Designing a minibinder for the flagellar chaperone FliS

The target is FliS from Gammaproteobacteria, a secretion chaperone that binds flagellin before its export.

Target sequence: MSTSVIVNTHTETTTHHNPETITPYQVITLLLDGALERIDQAINHLSDGDIDEAAILVQKAVGIVGGLRESLNLSEGGEIADNLDALYEYIMSRLESISDDEPLIILAEVKNLLQEVYNGWDGISTSIK

The starting binder, 86 residues long: MSKAELLKLVLQLALVINPEPLASFLKDFLEDDDDDDDDDEEEDIDKLVDDFKKEFKEWKELADKIDSSADSEEELEEALEKFLKQ

Folding the sequences together gives this model.
Amino acid sequence: MSTSVIVNTHTETTTHHNPETITPYQVITLLLDGALERIDQAINHLSDGDIDEAAILVQKAVGIVGGLRESLNLSEGGEIADNLDALYEYIMSRLESISDDEPLIILAEVKNLLQEVYNGWDGISTSIK
Amino acid sequence: MSKAELLKLVLQLALVINPEPLASFLKDFLEDDDDDDDDDEEEDIDKLVDDFKKEFKEWKELADKIDSSADSEEELEEALEKFLKQ
């Protein structure tokens, strides 16, 4: 059954692997959603005082953003690739300085930035369907 | 926005992404959620990654071809529909 949505966990009776196609934009939004979820979990752990668990989740989010950054085609992608590269670098720098000051403010800023990137790619993905 | 303008934007964005590093990271991401190295599961992930690389390469080749030679909205729409039907 190729019609099951992989990211929709509420369809619990069957998880279907769609071998037909996955677009590059869907891969990007999947990874961005993974980073956003880890940031949300880090915020929850900070609220509970679980600083060590929050730090682990922040580092996982840094890894995902780093992977997205490494996937940019800076030689052919023009200003869009350059702008995304700068944005991802800013996000990674903010997350890596999180222990210096006000971690919840930093996480909220990063969440908003990543959500905007997600919305841009997701809008493209839904527009070509 | 016209369908041709949307299609051109989509193809320009395909040039923003390198499929090889993205595919490699996608594999690591999927395996991190499941650290079981069962042969059957690992082969499924490897095939998904390979299919993604082939799909993206076709997207990039389409973008390059249209960028160098596209002069009508009909050609753009036909190329995209053919690509999506593969």

The site is mostly helical, spanning target residues Pro24 to Arg38, Lys60 to Ser71, Ile80 to Leu84, and Trp121, with neighbouring loops. All structures and outcomes here are computed, and none has been tested by experiment. Each variant makes substitutions in the current lead, initially the starting binder, which has no reliably predicted binding position.

Variant 1. L13I/V16T changes two residues in the binder's first helix, neither with assignable contacts. The pair is expected to leave affinity about where it was, and is not kept. The model still cannot place the binder, so this says little about either position.

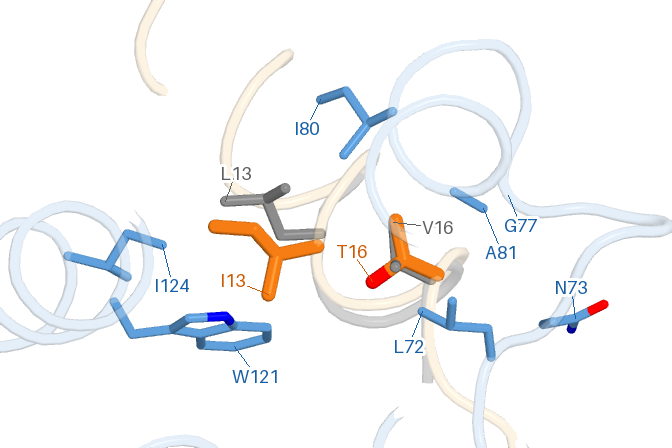
L13I and V16T near target Leu72, Ile80 and Trp121, with old side chains in gray, new ones in orange and target residues in blue. The close-ups each come from a single predicted structure, whose polar contacts are dashed; only those that persist from model to model count as bonds in the text.

Variant 2. L15K/F25A replaces hydrophobic residues in the first and second helices, again without known partners. With these substitutions the binder is expected to bind more tightly, and it becomes the current lead. A defined complex emerges: the Lys15 backbone hydrogen-bonds to target Asn73, and Ala25 rests against target Gly67. A small side chain plausibly lets the helices approach closely over glycine, although neither substitution is tested alone.

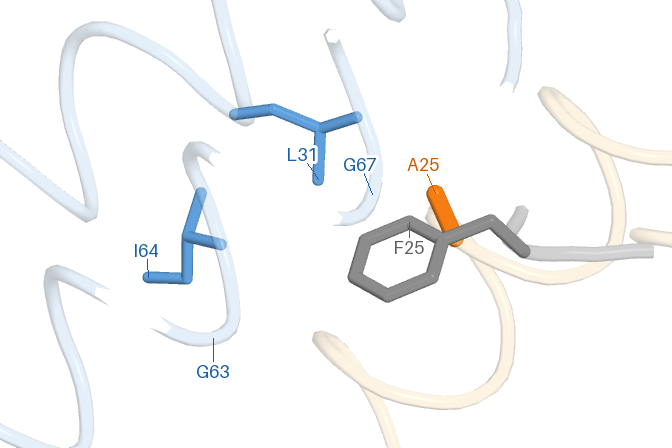
F25A beside target Leu31, Gly63, Ile64 and Gly67.

Variant 3. L13E/Q86N alters binder Leu13, which lies against target Trp121, and the last residue, which has no lasting contact. Set against the current lead, its predicted binding is inferior, so it is dropped. Glu13 reaches target Tyr25, Trp121 and Ile124, while Asn86 stays clear. Touching more residues probably cannot repay the cost of stripping water from a carboxylate in such nonpolar surroundings.

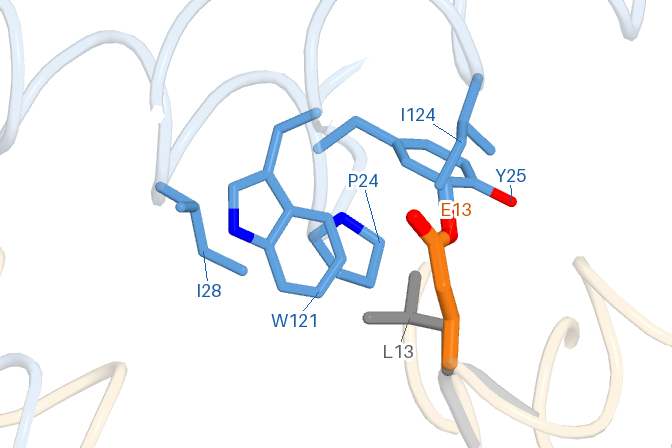
L13E among target Tyr25, Ile28, Trp121 and Ile124.

Variant 4. E58K/K85A changes residues in the binder's third and fourth helices that do not engage FliS. These substitutions are expected to leave affinity intact, and the lead stands. Both positions stay off the interface, which likely explains the tolerance. Elsewhere, the binder's Ala14 backbone gains a hydrogen bond to target Tyr25, and its Val16 leaves target Gly77.

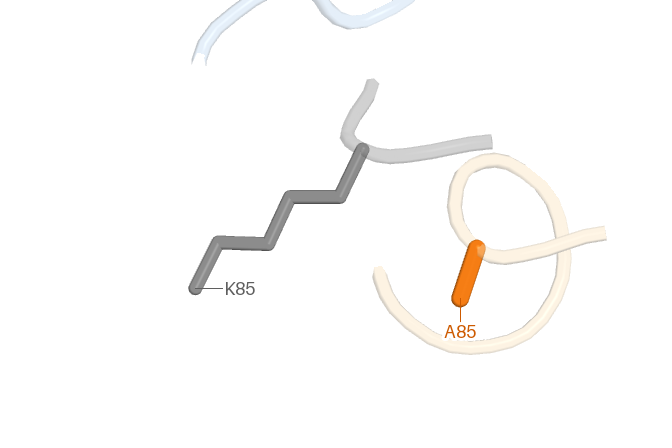
K85A, with the old binder laid onto the new pose and no target residue near enough to draw.

Variant 5. N18Q/L48I/K85A involves binder Asn18, a loop residue hydrogen-bonded to target Ser71 and Asn73; Leu48, which grazes target Ile22; and the uninvolved Lys85. The binder is expected to bind about as tightly, and the lead is unchanged. Gln18 keeps the backbone bond to Ser71 and bonds to the backbones of target Glu70 and Leu72, so one amide seems able to replace another. Ile48 remains marginal, and Ala85 makes no contact.

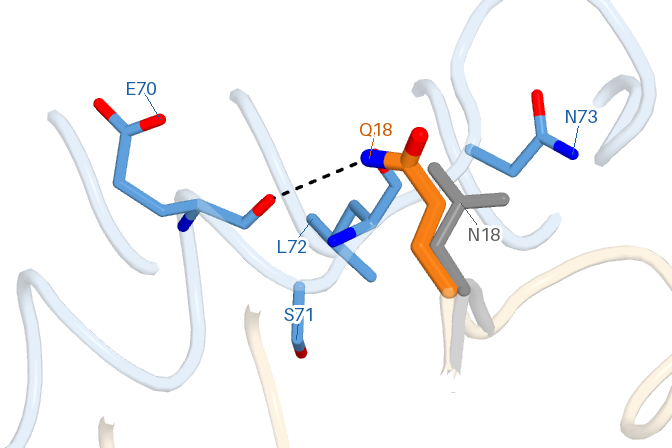
N18Q beside target Glu70, Ser71, Leu72 and Asn73.

Variant 6. L22M/F52V/E58M/W59L changes binder Leu22, which meets target Val27, Ile28 and Ser71, and Phe52, which covers target Ile22, Thr23, Pro24 and Val27. Glu58 and Trp59 have no persistent partners. Predicted binding is inferior to the current lead's, and the variant is discarded. Met22 adds target Leu31 and Leu59 finds target Pro24 and Tyr25, but Val52 retains only Val27. Losing the broad aromatic ring may outweigh those gains, though four simultaneous changes obscure the cause.

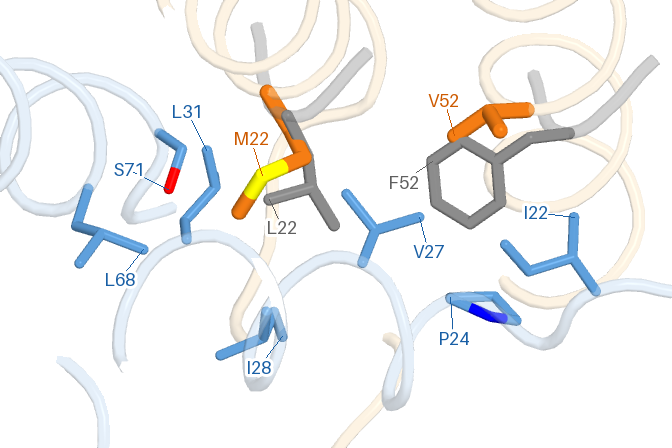
L22M and F52V near target Ile22, Pro24, Val27, Ile28 and Leu31.

Variant 7. L6F/N18H/L26R replaces binder Leu6, against target Ser127 and Ile128; Asn18, bonded to target Ser71 and Asn73; and Leu26, against target Val27. The combination is expected to lower affinity sharply and is rejected. No dependable complex is predicted. A charge beside Val27 could be responsible, as could crowding by either new ring.

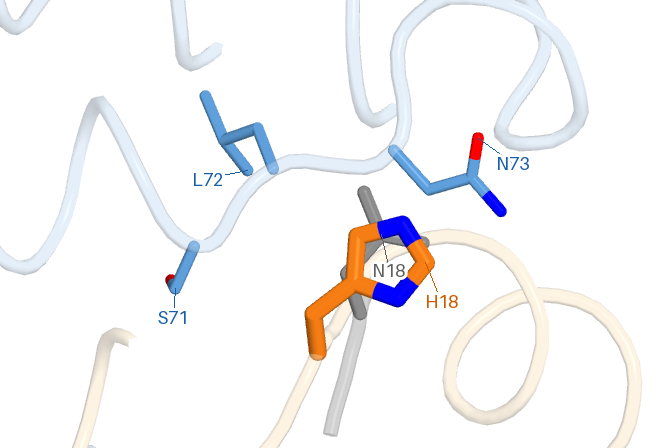
N18H next to target Ser71, Leu72 and Asn73.

Variant 8. L22M/D51S/F56Y changes binder Leu22, still on target Val27, Ile28 and Ser71; Asp51, which has no steady partner; and Phe56, on target Pro24. With these, the binder is expected to bind more tightly, and it takes the lead. Met22 keeps those neighbours and adds a backbone hydrogen bond to Ser71, while Tyr56 stays on Pro24. Ser51 touches target Thr21 and hydrogen-bonds to the backbone of target Ile22. Binder Asp32 also gains a salt bridge to target Lys60, though some first-helix contacts lapse. The small hydroxyl at 51 may help secure the target loop, but the credit cannot be divided.

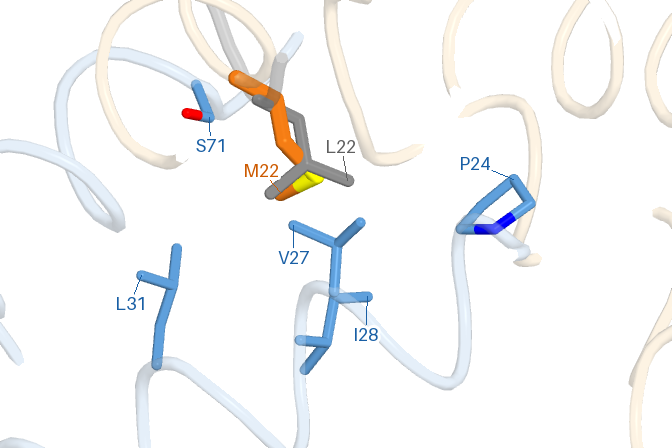
L22M among target Pro24, Val27, Ile28, Leu31 and Ser71.

Variant 9. M22Q/A25K/D32Q alters the binder's second helix, where Met22 sits on target Val27, Ile28 and Ser71, Ala25 faces target Gly67, and Asp32 pairs with target Arg38 and Lys60. Against the current lead, modelled binding is far inferior, and nothing is kept. The binder no longer docks convincingly. Each change has a plausible cost: an amide on a nonpolar patch, a long charged chain in a tight space, and lost charge pairing.

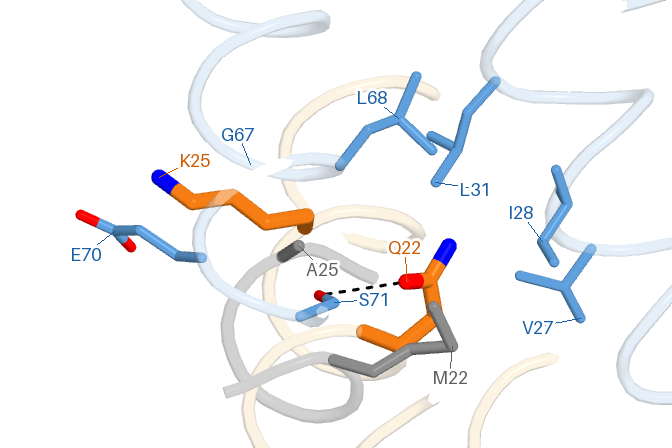
M22Q and A25K near target Val27, Ile28, Gly67 and Ser71.

Variant 10. L48I/E55D changes binder Leu48, now nestled against target Asn18, Pro19, Thr21 and Ile22, and Glu55, which touches target Thr23. The pair is expected to lower affinity and is set aside. Ile48 only brushes Pro19 and Ile22, Asp55 only brushes Ile22, and binder Ser51 loses its packing with Thr21. Both replacements probably lack reach. L48I may have been tolerated in variant 5 because Leu48 then had little contact to lose.

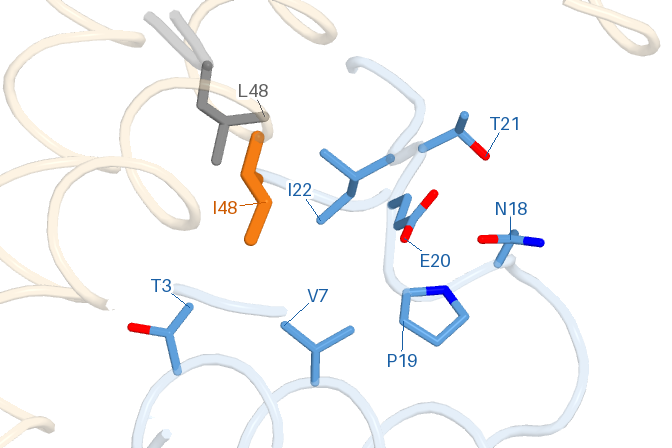
L48I beside the target stretch from Asn18 to Ile22.

Variant 11. F29G/L48I changes that same leucine along with binder Phe29, which lies across target Leu30, Leu31, Gly34 and Ile64. The binder is expected to bind much less tightly, so the lead stays. The model cannot settle on a complex. Since other variants with L48I fare less badly, suspicion falls on glycine, which removes a large hydrophobic surface and tends to destabilize helices.

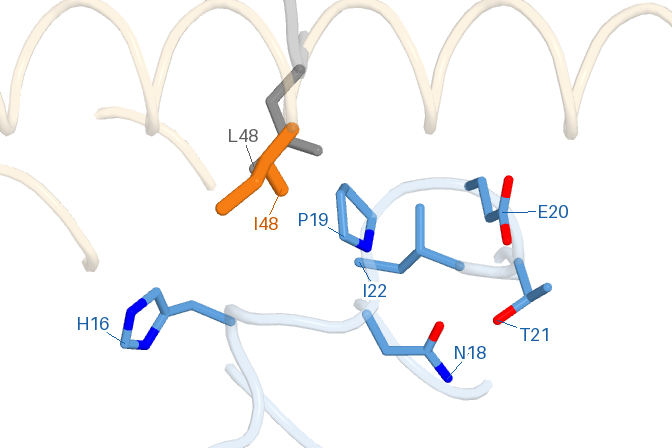
L48I near target His16, Asn18, Pro19, Thr21 and Ile22.

Variant 12. M1S/V16L changes the binder's unengaged first residue and Val16, which touches target Ile80 and Ala81 and shares a backbone hydrogen bond with target Asn73. Its predicted binding is superior to the current lead's, and both substitutions carry forward. Leu16 preserves these contacts and extends to target Leu72, Leu84 and Trp121. Binder Leu9 also gains target Tyr25, Trp121 and Ile128, while Leu6 and Val10 shed contacts. Ser1 touches nothing, so better filling of a hydrophobic pocket is the likelier explanation.

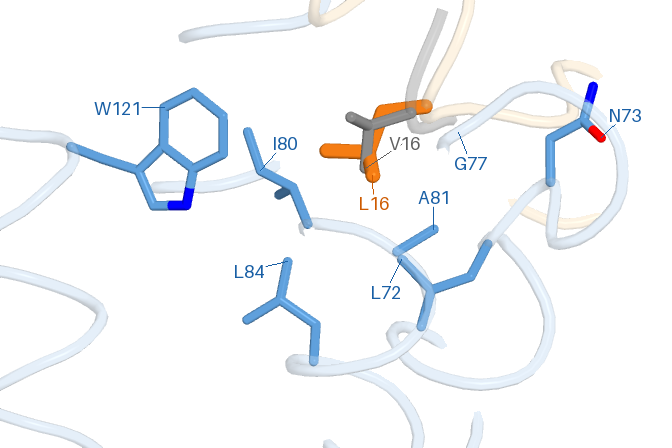
V16L among target Leu72, Ile80, Ala81, Leu84 and Trp121.

Variant 13. F29S/S51I/E55Q replaces binder Phe29, on target Leu30, Leu31, Gly34, Arg38 and Ile64; Ser51, bonded to the target's Ile22 backbone; and Glu55, on target Ile22 and Thr23. These substitutions are expected to lower affinity greatly and are abandoned. Ser29 scarcely reaches the target, Ile51 touches Thr21 but loses the hydrogen bond, and Gln55 shifts to Thr21 and Ile22. Together with variant 11, this suggests that position 29 needs bulk, though the lost bond may contribute.

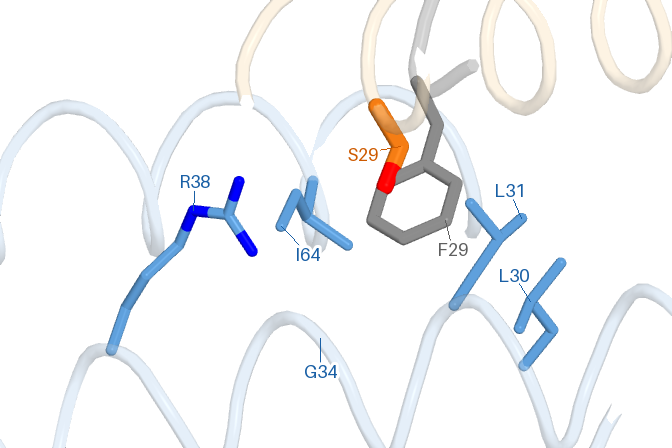
F29S facing target Leu30, Leu31, Gly34, Arg38 and Ile64.

Variant 14. L13I alone changes the binder leucine lying against target Tyr25 and Trp121. With it, the binder is expected to bind more tightly, and this becomes the current lead. Ile13 keeps both aromatic partners and adds target Ile28, while binder Trp59 picks up Tyr25. Here the credit belongs to one substitution, whose branching apparently fits the surface better. It shows no benefit in variant 1, perhaps because that binder, which also carried V16T, had no settled interface to refine.

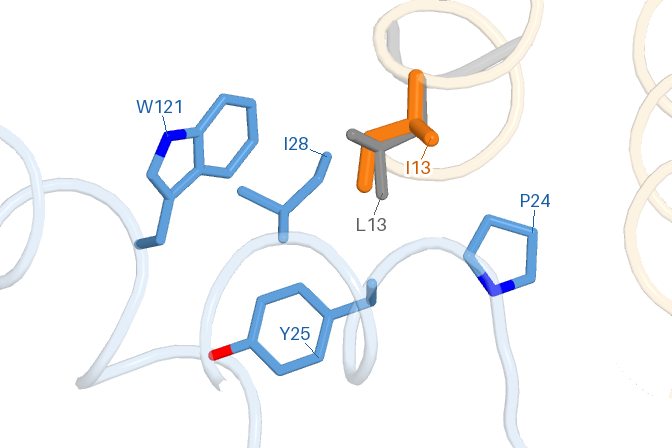
L13I beside target Pro24, Tyr25, Ile28 and Trp121.

Variant 15. D33E/D37P/D44E/L80Y changes binder Asp33, salt-bridged to target Arg38, and three residues without lasting target contacts. Compared with the current lead, predicted binding is superior, and all four are adopted. Glu33 keeps the salt bridge but approaches the like-charged target Glu37, the other three remain off the interface, and binder Trp59 loses target Tyr25. These contacts do not explain the gain.

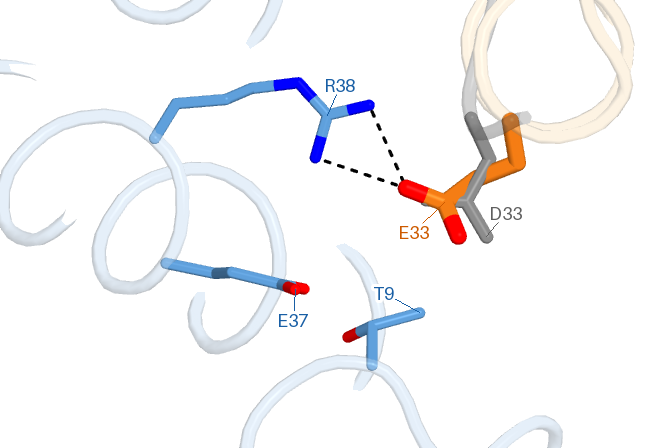
D33E near target Thr9, Glu37 and Arg38.

Variant 16. L16E/E44R/L48R/K85R replaces binder Leu16, in the pocket around target Leu72, Leu84 and Trp121; Leu48, on the target loop from Asn18 to Ile22; and the uninvolved Glu44 and Lys85. The set is expected to lower affinity severely and is not retained. Glu16 keeps its backbone bond to target Asn73 but leaves the pocket for target Gly77 and Gly78. Arg48 touches only target Glu20 and Ile22, and binder Met22 loses its hydrogen bond to target Ser71. Putting charges in place of two well-packed leucines is the probable cause.

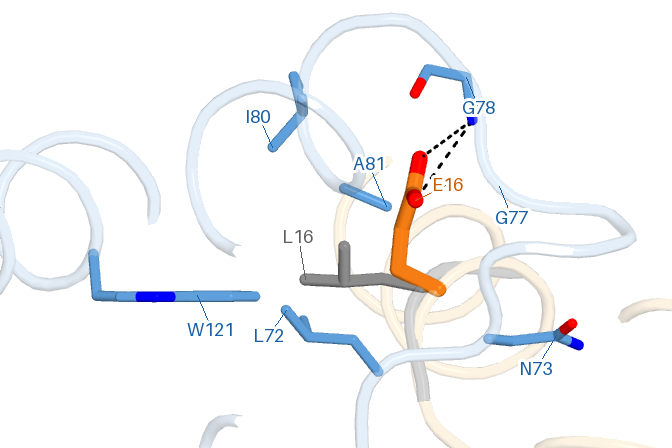
L16E near target Leu72, Asn73, Gly77, Gly78, Ile80 and Trp121.

Variant 17. D38S/K47R changes a binder loop residue and a third-helix residue, neither in steady contact with FliS. The binder is expected to bind about as tightly, and the lead stands. Arg47 hydrogen-bonds to the backbones of target Pro19 and Glu20, and Ser38 stays unengaged. Such peripheral bonds may gain little over bonds to water.

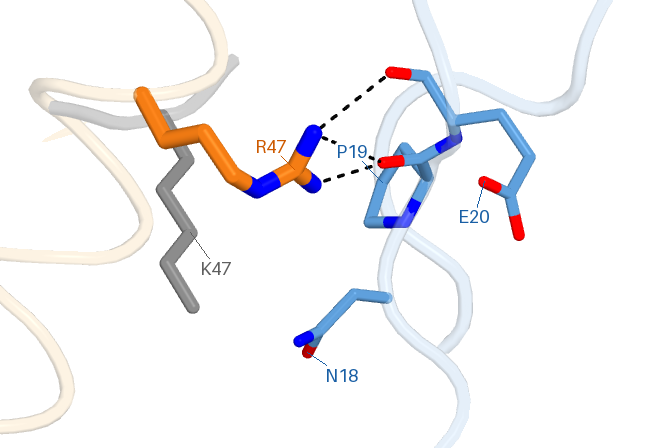
K47R beside target Asn18, Pro19 and Glu20.

The best design overall is variant 15, which accumulates M1S/L13I/L15K/V16L/L22M/F25A/D33E/D37P/D44E/D51S/F56Y/L80Y. Its interface is modelled with confidence, and its predicted binding is far better than that of the start.

Final sequence: SSKAELLKLVLQIAKLINPEPMASALKDFLEDEDDDPDDDEEEEIDKLVDSFKKEYKEWKELADKIDSSADSEEELEEAYEKFLKQ

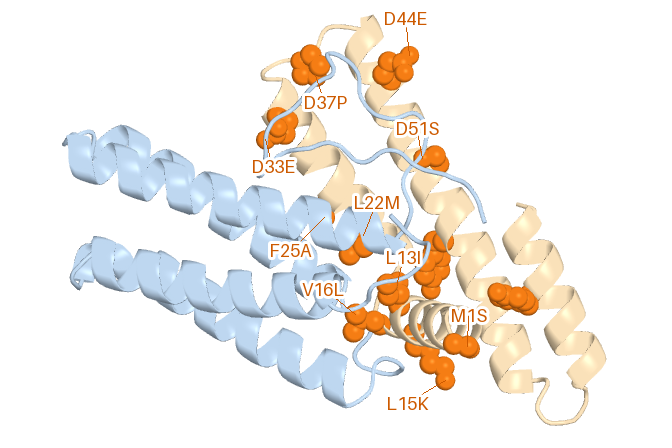
The whole final complex, with the target pale blue, the binder pale orange and side chains that differ from the start as orange spheres.

The predictions favor a largely hydrophobic interface built from three binder helices. The first does best with isoleucine at 13, against target Tyr25, Ile28 and Trp121, and leucine at 16, in the pocket of target Leu72, Ile80, Ala81, Leu84 and Trp121. In the second, they favor nonpolar residues at 22 and 26 over target Val27, a small one at 25 facing target Gly67, and a large aromatic at 29 across target Leu31 and Ile64. In the third, they favor leucine at 48, a long side chain at 55 and aromatics at 52 and 56, covering target Asn18 to Val27.

Polar groups are favored where they have specific partners: an amide at binder position 18 for the target's Ser71 to Asn73 stretch, serine at 51 for its Ile22 backbone, and acids at 32 and 33 for its Arg38 and Lys60. The models argue against charges at binder positions 13, 16, 25, 26 and 48, and against shrinking 29 or 52, although these lessons come from combined substitutions. Above all, they favor side chains whose shape and polarity match the surface over ones that merely add contacts.